Q: Which surface of the target, an acyl carrier protein from Streptomyces, does this nanobody cover?

Target sequence: MPGPRPRTAAGGRHLPRLRPGTPARLAGPPHTPGSAVDWIVGFIAELLDVSPEQIDPATELGLLGVDSATTLVICAKARDELGVPLRPKEVFDHFTADALAGHLAARLRAGV

Starting nanobody: QVQLVESGGGLVQAGGSLRLSCAASGRTWSIVAVGWFRQAPGKEREIVGAIDFIVEGTYYADSVRGRVTISRDYAQNTVYLQMNSLKPEDTAVYYCAASTRYRPERMGLPEGYDYWGQGTQVTVSS

Folding the sequences together gives this model.
């Protein structure tokens, strides 16, 4: 009956409670989550020293210059910045910016 | 590096509405989350709500739930905070903040954010 209440415990910091909102419907392009796509495109653009506007998210990453070495860099970045322990096979199985972004978002929703 | 600029603050009567904007520039593609915070005089900075860019979810503090909405304009690199049914206790400086590292357990904490705007004043009068 009585709720769990912090009692005599000397305090660590309490995290603020955040509650999910109802997602607003957005009129967006018909591709995978836009910010995950932007992340992949932006990173690849920096890696290739080109503008992100020059990268079509539907183009196979191999045609953009992503090879085995570049794939390892992508995996390291995903681990370091997104916390996703991405393996090279997962990059090759999702070998466009659109597909990889969708895969990364799915991994993060599942809790990696 | 990322720069953030808030706008849309001002004076509004109780019961009114305001929309705050957070315009991002620089390496905006690296942003994984944006949080809205506020700080009233003599109080600690507190979370209002956040948007997770990667899994596309919005989250709100209990104190404002049902009265605020966070939305985004992808083309303009802008995040909005729509505030309705404003009360005098909503008076504060409002800040947007961005993270470039995905740490959802810290989304409600100022320490979870790497970049901050200058703040915009919202004053709600009786």
């Amino acid at each position: 009956m009585p709720g769990p209440r912090p009692r005599t415990a000397a305090g660590g910091r309490h995290l603020p409670r955040l509650r999910p909102g109802t997602p607003a419907r957005l009129a967006g392009p018909p591709h995978t989550p836009g910010s995950a796509v932007d992340w992949i495109v932006g990173f690849i653009a920096e890696l290739l020293d080109v503008s992100p506007e020059q990268i079509d998210p539907a183009t196979e990453l191999g045609l953009l210059g992503v090879d085995s070495a570049t794939t390892l860099v992508i995996c390291a970045k995903a681990r370091d910045e997104l916390g996703v322990p991405l393996r090279p096979k997962e990059v090759f199985d999702h070998f466009t910016a659109d597909a990889l972004a969708g895969h990364l978002a799915a991994r993060l929703r599942a809790g990696v | 590096q990322v720069q953030l600029v808030e706008s849309g603050g001002g004076l509004v009567q109780a019961g009114g509405s305001l929309r705050l904007s957070c315009a991002a520039s620089g390496r905006t593609w690296s942003i994984v989350a944006v949080g809205w915070f506020r700080q009233a005089p003599g109080k600690e900075r507190e979370i209002v709500g956040a948007i997770d860019f990667i899994v596309e979810g919005t989250y709100y503090a209990d104190s404002v739930r049902g009265r605020v909405t966070i939305s985004r304009d992808y083309a303009q690199n802008t995040v909005y905070l729509q505030m309705n049914s404003l009360k005098p206790e909503d008076t504060a400086v409002y800040y947007c903040a961005a993270s470039t590292r995905y740490r959802p357990e810290r989304m409600g904490l100022p320490e979870g954010y790497d970049y901050w705007g200058q703040g915009t004043q919202v004053t709600v009068s009786s």

A: It covers a proline- and arginine-rich loop around L15 to G21, and a helical surface including S35, W39, E46, E81, L82 and L108. Numbering is sequential along each chain and follows no antibody scheme. All structures and binding effects here are computed predictions, not laboratory measurements.

Q: How does a mutant with R27Y in the binder's CDR1 and V55I in CDR2 compare with the start?

A: Predicted binding is greatly reduced. R27 forms a salt bridge with target E46, whereas tyrosine makes no lasting contact. I55 still rests against target L108 and R109. The lost charge pair is the likelier cause, though this mutant cannot separate the replacements.

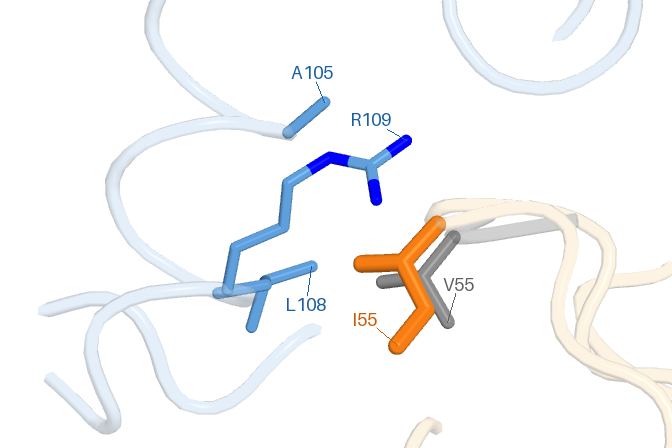
V55I near target A105, L108 and R109, with the old side chain gray, the new one orange and target residues blue. Throughout, dashed lines are the polar contacts of just the one model drawn; a bond that most other predictions lack is treated as absent in the text.

Q: What about S30W in CDR1 with L109V in CDR3?

A: Predicted binding is reduced. W30 reaches target W39, F43, E46 and K77, but the binder's neighboring W29 loses W39 and F43, so the two rings may compete. The shorter V109 keeps target L15 but loses P16. Either replacement could be responsible.

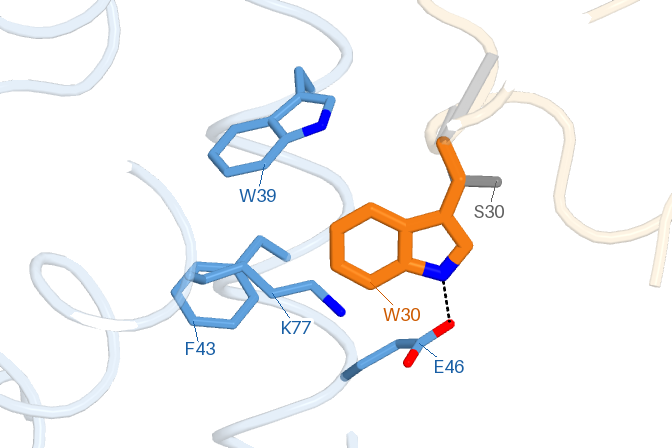
S30W near target W39, F43, E46 and K77.

Q: And R27F alone?

A: It greatly reduces predicted binding. Phenylalanine only grazes target E46 and cannot pair with its charge, which suggests that the salt bridge matters.

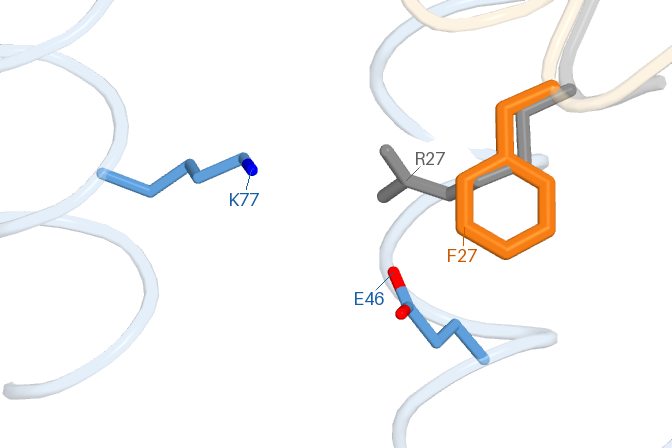
R27F near target E46 and K77.

Q: What does L109M do?

A: Predicted binding is essentially unchanged. Leucine lies against target L15 and P16, while methionine just brushes P16, so that packing appears to have some leeway. The start remains the running best.

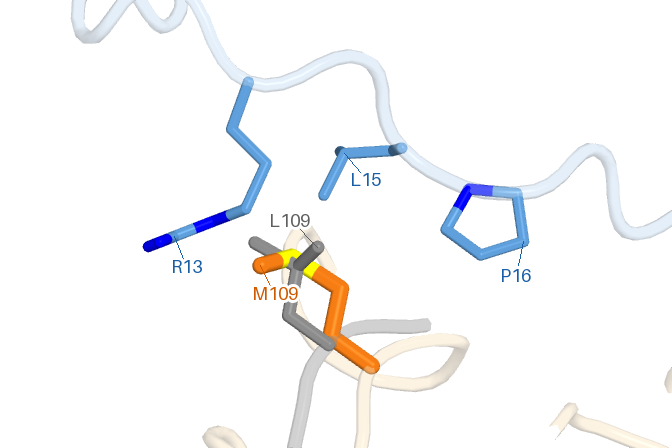
L109M near target R13, L15 and P16.

Q: Suppose R27F comes with R101K in CDR3?

A: Predicted binding is greatly reduced. K101 forms a salt bridge with target E81, which arginine only skims, but F27 gives up the one with E46. The new pair evidently does not make up for a replacement that is costly on its own.

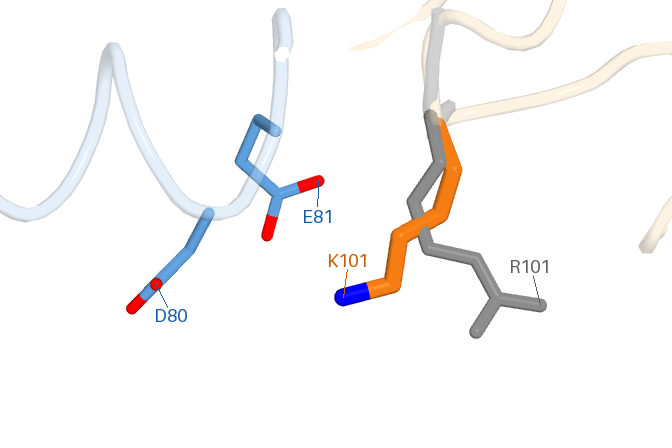
R101K near target D80 and E81.

Q: How does R101M fare?

A: This mutant has reduced predicted binding. Methionine touches target E81 more than arginine does, but is neutral. A positive charge probably helps beside the acidic D80 and E81, even without close contact.

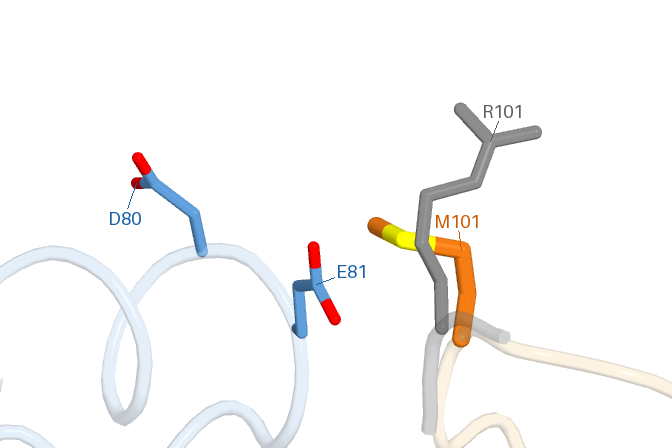
R101M near target D80 and E81.

Q: What happens with R27T?

A: Predicted binding is reduced. The short, neutral threonine has no persistent contact, and binder W29 also loses touch with target E46. Like the aromatic replacements, it points to a need for reach and positive charge here.

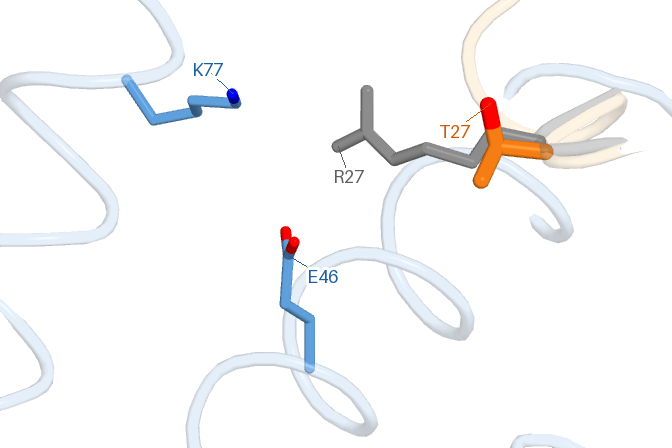
R27T near target E46 and K77.

Q: And V55L in CDR2?

A: Predicted binding is improved, making this the running best. Leucine keeps target L108 and R109 and adds A105. The binder shifts, bringing its I54 against target W39 and L82, although some contacts with S35 go. Leucine's extra reach plausibly suits this largely nonpolar patch.

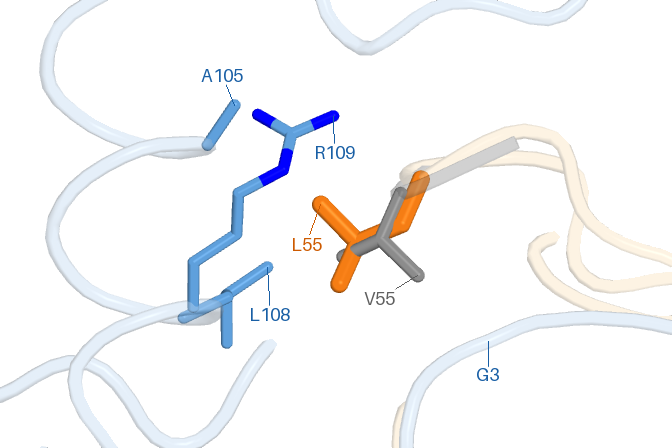
V55L near target A105, L108 and R109.

Q: With L55 carried forward, what does V34Q in CDR1 do?

A: It leaves predicted binding about the same and is not kept. Neither side chain consistently touches the target. The binder moves and its I54 loses target W39, at no apparent cost.

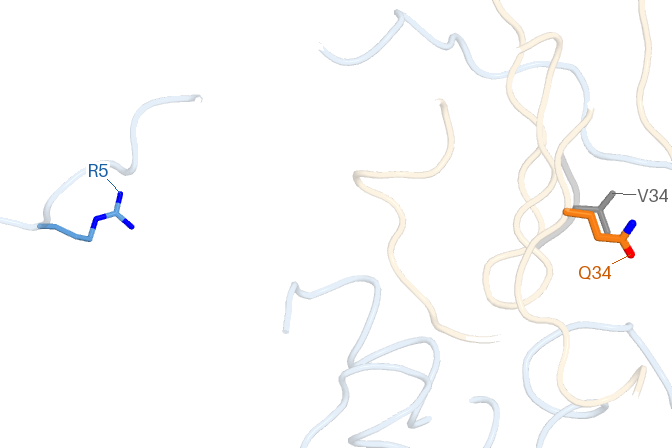
V34Q with target R5.

Q: What about Y59S in CDR2?

A: Predicted binding is essentially unchanged, so the running best stands. Tyrosine lies along target L18, R19 and P20, whereas serine, with the binder repositioned, touches only L18. The contacts do not explain why losing the ring costs so little.

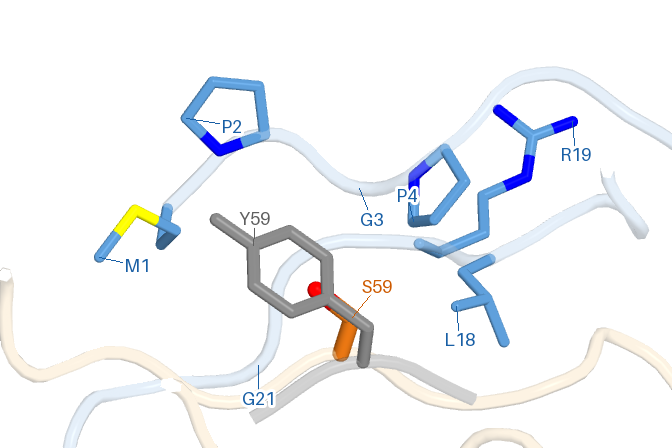
Y59S near target L18, R19 and G21.

Q: How about I54L in CDR2 together with M107P in CDR3?

A: Together they improve predicted binding, and both enter the running best. L54 keeps target A36 and L108 and gains S35, while letting go of W39 and L82. P107 rests on target L18 as methionine does. As the binder resettles, its W29 regains target W39 and its R72 again hydrogen-bonds to S35. Leucine may fit better, or proline may stiffen the loop, but neither can be credited alone.

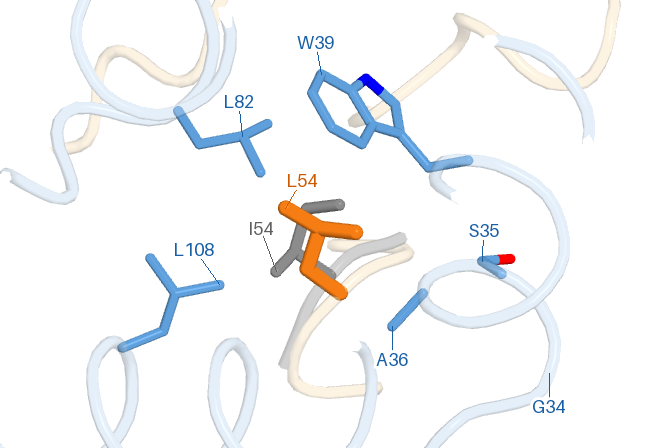
I54L near target S35, A36, W39, L82 and L108.

Q: What does Y59G do on that background?

A: Predicted binding is greatly reduced. Glycine hardly meets target L18 and R19, and the binder shifts, breaking hydrogen bonds from its Y74 to target G34 and D38. Since serine is tolerated, albeit on an earlier background, the trouble may be backbone flexibility or having no side chain at all.

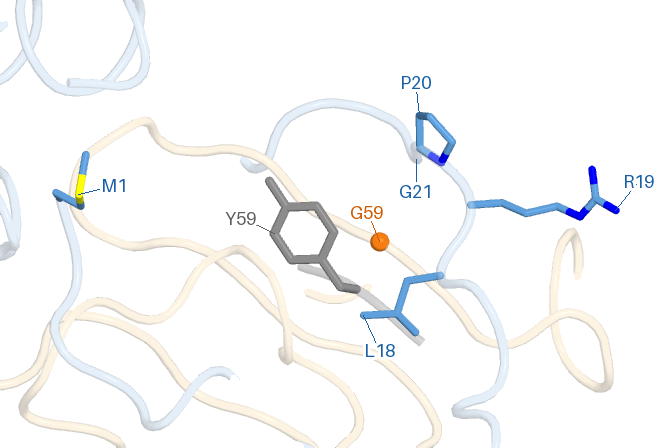
Y59G near target L18, R19, P20 and G21.

Q: And L55F?

A: It greatly reduces predicted binding. Phenylalanine still contacts target L108 and R109, but the binder moves, its E56 losing target P33 and its Y74 losing G34. The ring may be too bulky to sit here without disturbing the rest of the interface.

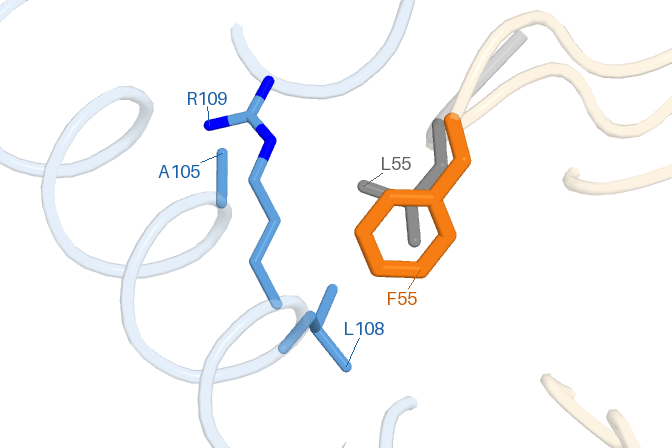
L55F near target A105, L108 and R109.

Q: What follows from Y102R in CDR3?

A: Predicted binding is improved, and R102 joins the running best. Like tyrosine, it makes a backbone-to-backbone hydrogen bond with target E81 and lies against L82 and L108. The binder shifts, and its R101 now presses against E81. Arginine's long stem probably preserves the packing while its charge suits the acidic surroundings.

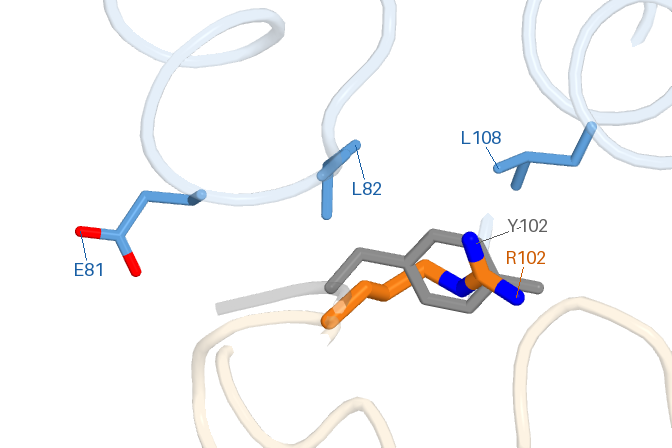
Y102R near target E81, L82 and L108.

Q: What about R102K with P110T, both in CDR3?

A: Predicted binding is greatly reduced. K102 only grazes target E81, losing the backbone bond and both leucine contacts. T110 brushes target R13, where proline has no regular contact, and binder L109 loses target P16. Keeping the charge is not enough in this mutant, though removing the proline could also unsettle the loop.

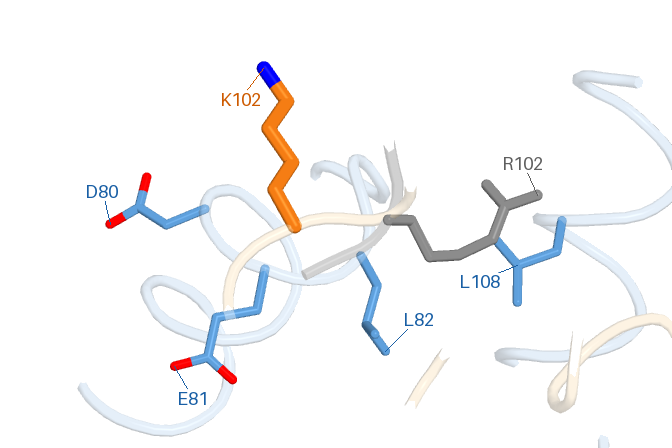
R102K near target D80, E81, L82 and L108.

Q: And L54I with Y59M?

A: This pair greatly reduces predicted binding. I54 touches target A36, L82 and L108, as leucine does in the running best, but loses S35. M59 keeps tyrosine's partners, L18, R19 and P20. Elsewhere, binder E56 loses its hydrogen bond to target H31, and binder R27 nears the like-charged K77. The result is consistent with a preference for L54, but methionine may contribute.

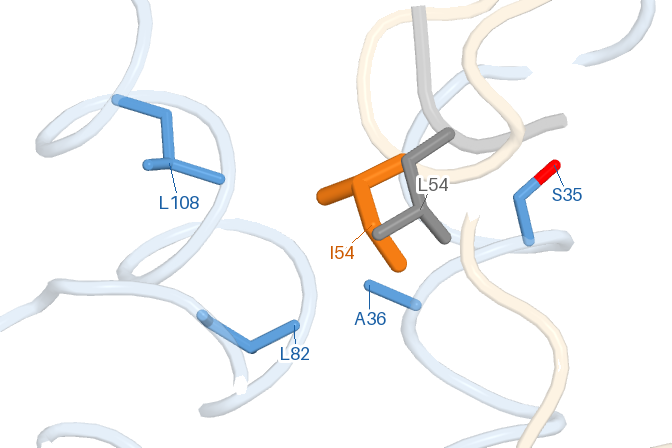
L54I near target S35, A36, L82 and L108.

Q: What does T100V in CDR3 do?

A: Predicted binding is essentially unchanged, and it is not kept. Both similarly sized side chains only skim target E81, so the hydroxyl seems to matter little.

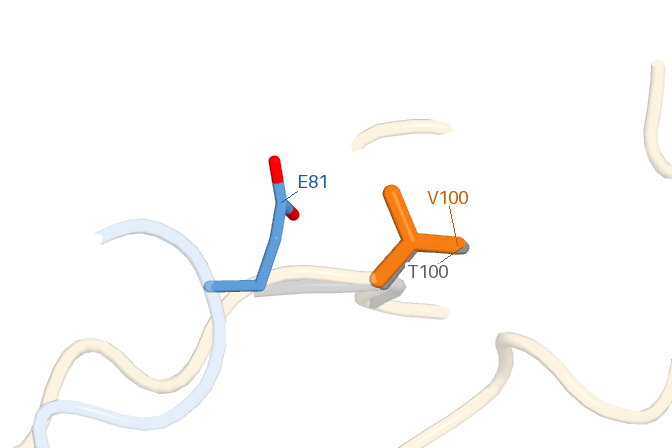
T100V near target E81.

Q: Which design is best overall?

A: The one carrying I54L, V55L, Y102R and M107P. Its predicted binding is greatly improved over the start, and its interface is modelled with confidence.

Final nanobody: QVQLVESGGGLVQAGGSLRLSCAASGRTWSIVAVGWFRQAPGKEREIVGAIDFLLEGTYYADSVRGRVTISRDYAQNTVYLQMNSLKPEDTAVYYCAASTRRRPERPGLPEGYDYWGQGTQVTVSS

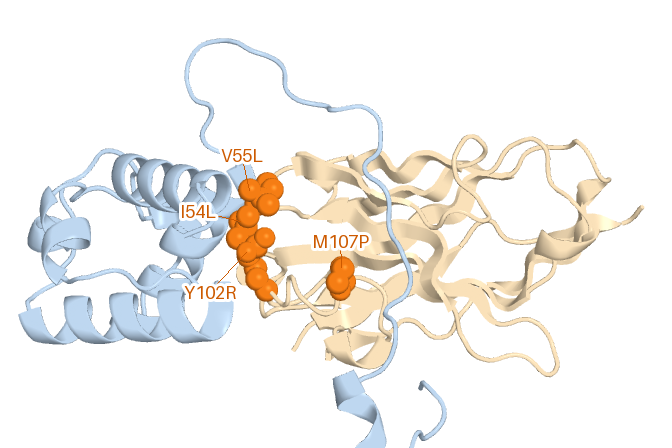
The final complex, with the target pale blue, the binder pale orange and side chains that differ from the start as orange spheres.

Q: What does this target want from a binder?

A: The predictions favor positive side chains facing its acidic spots: binder R27 at target E46, and R101 and R102 near E81, with R102 also lying on L82 and L108. They favor medium-sized nonpolar side chains around target L108, with leucine at binder position 55 and, less certainly, at 54.

Binder W29 covers the helix around target W39 and F43. The target's loop is held by backbone hydrogen bonds from binder T58 and Y60, a salt bridge from D62, and packing from I47, Y59, P107 and L109. These are modelled contacts, most of them not tested individually.

The predictions argue against neutral residues at binder positions 27 and 101, phenylalanine at 55 and glycine at 59. They also disfavor the pairs S30W with L109V, R102K with P110T, and L54I with Y59M. A new contact at one position appears to help only if the rest of the interface stays well seated.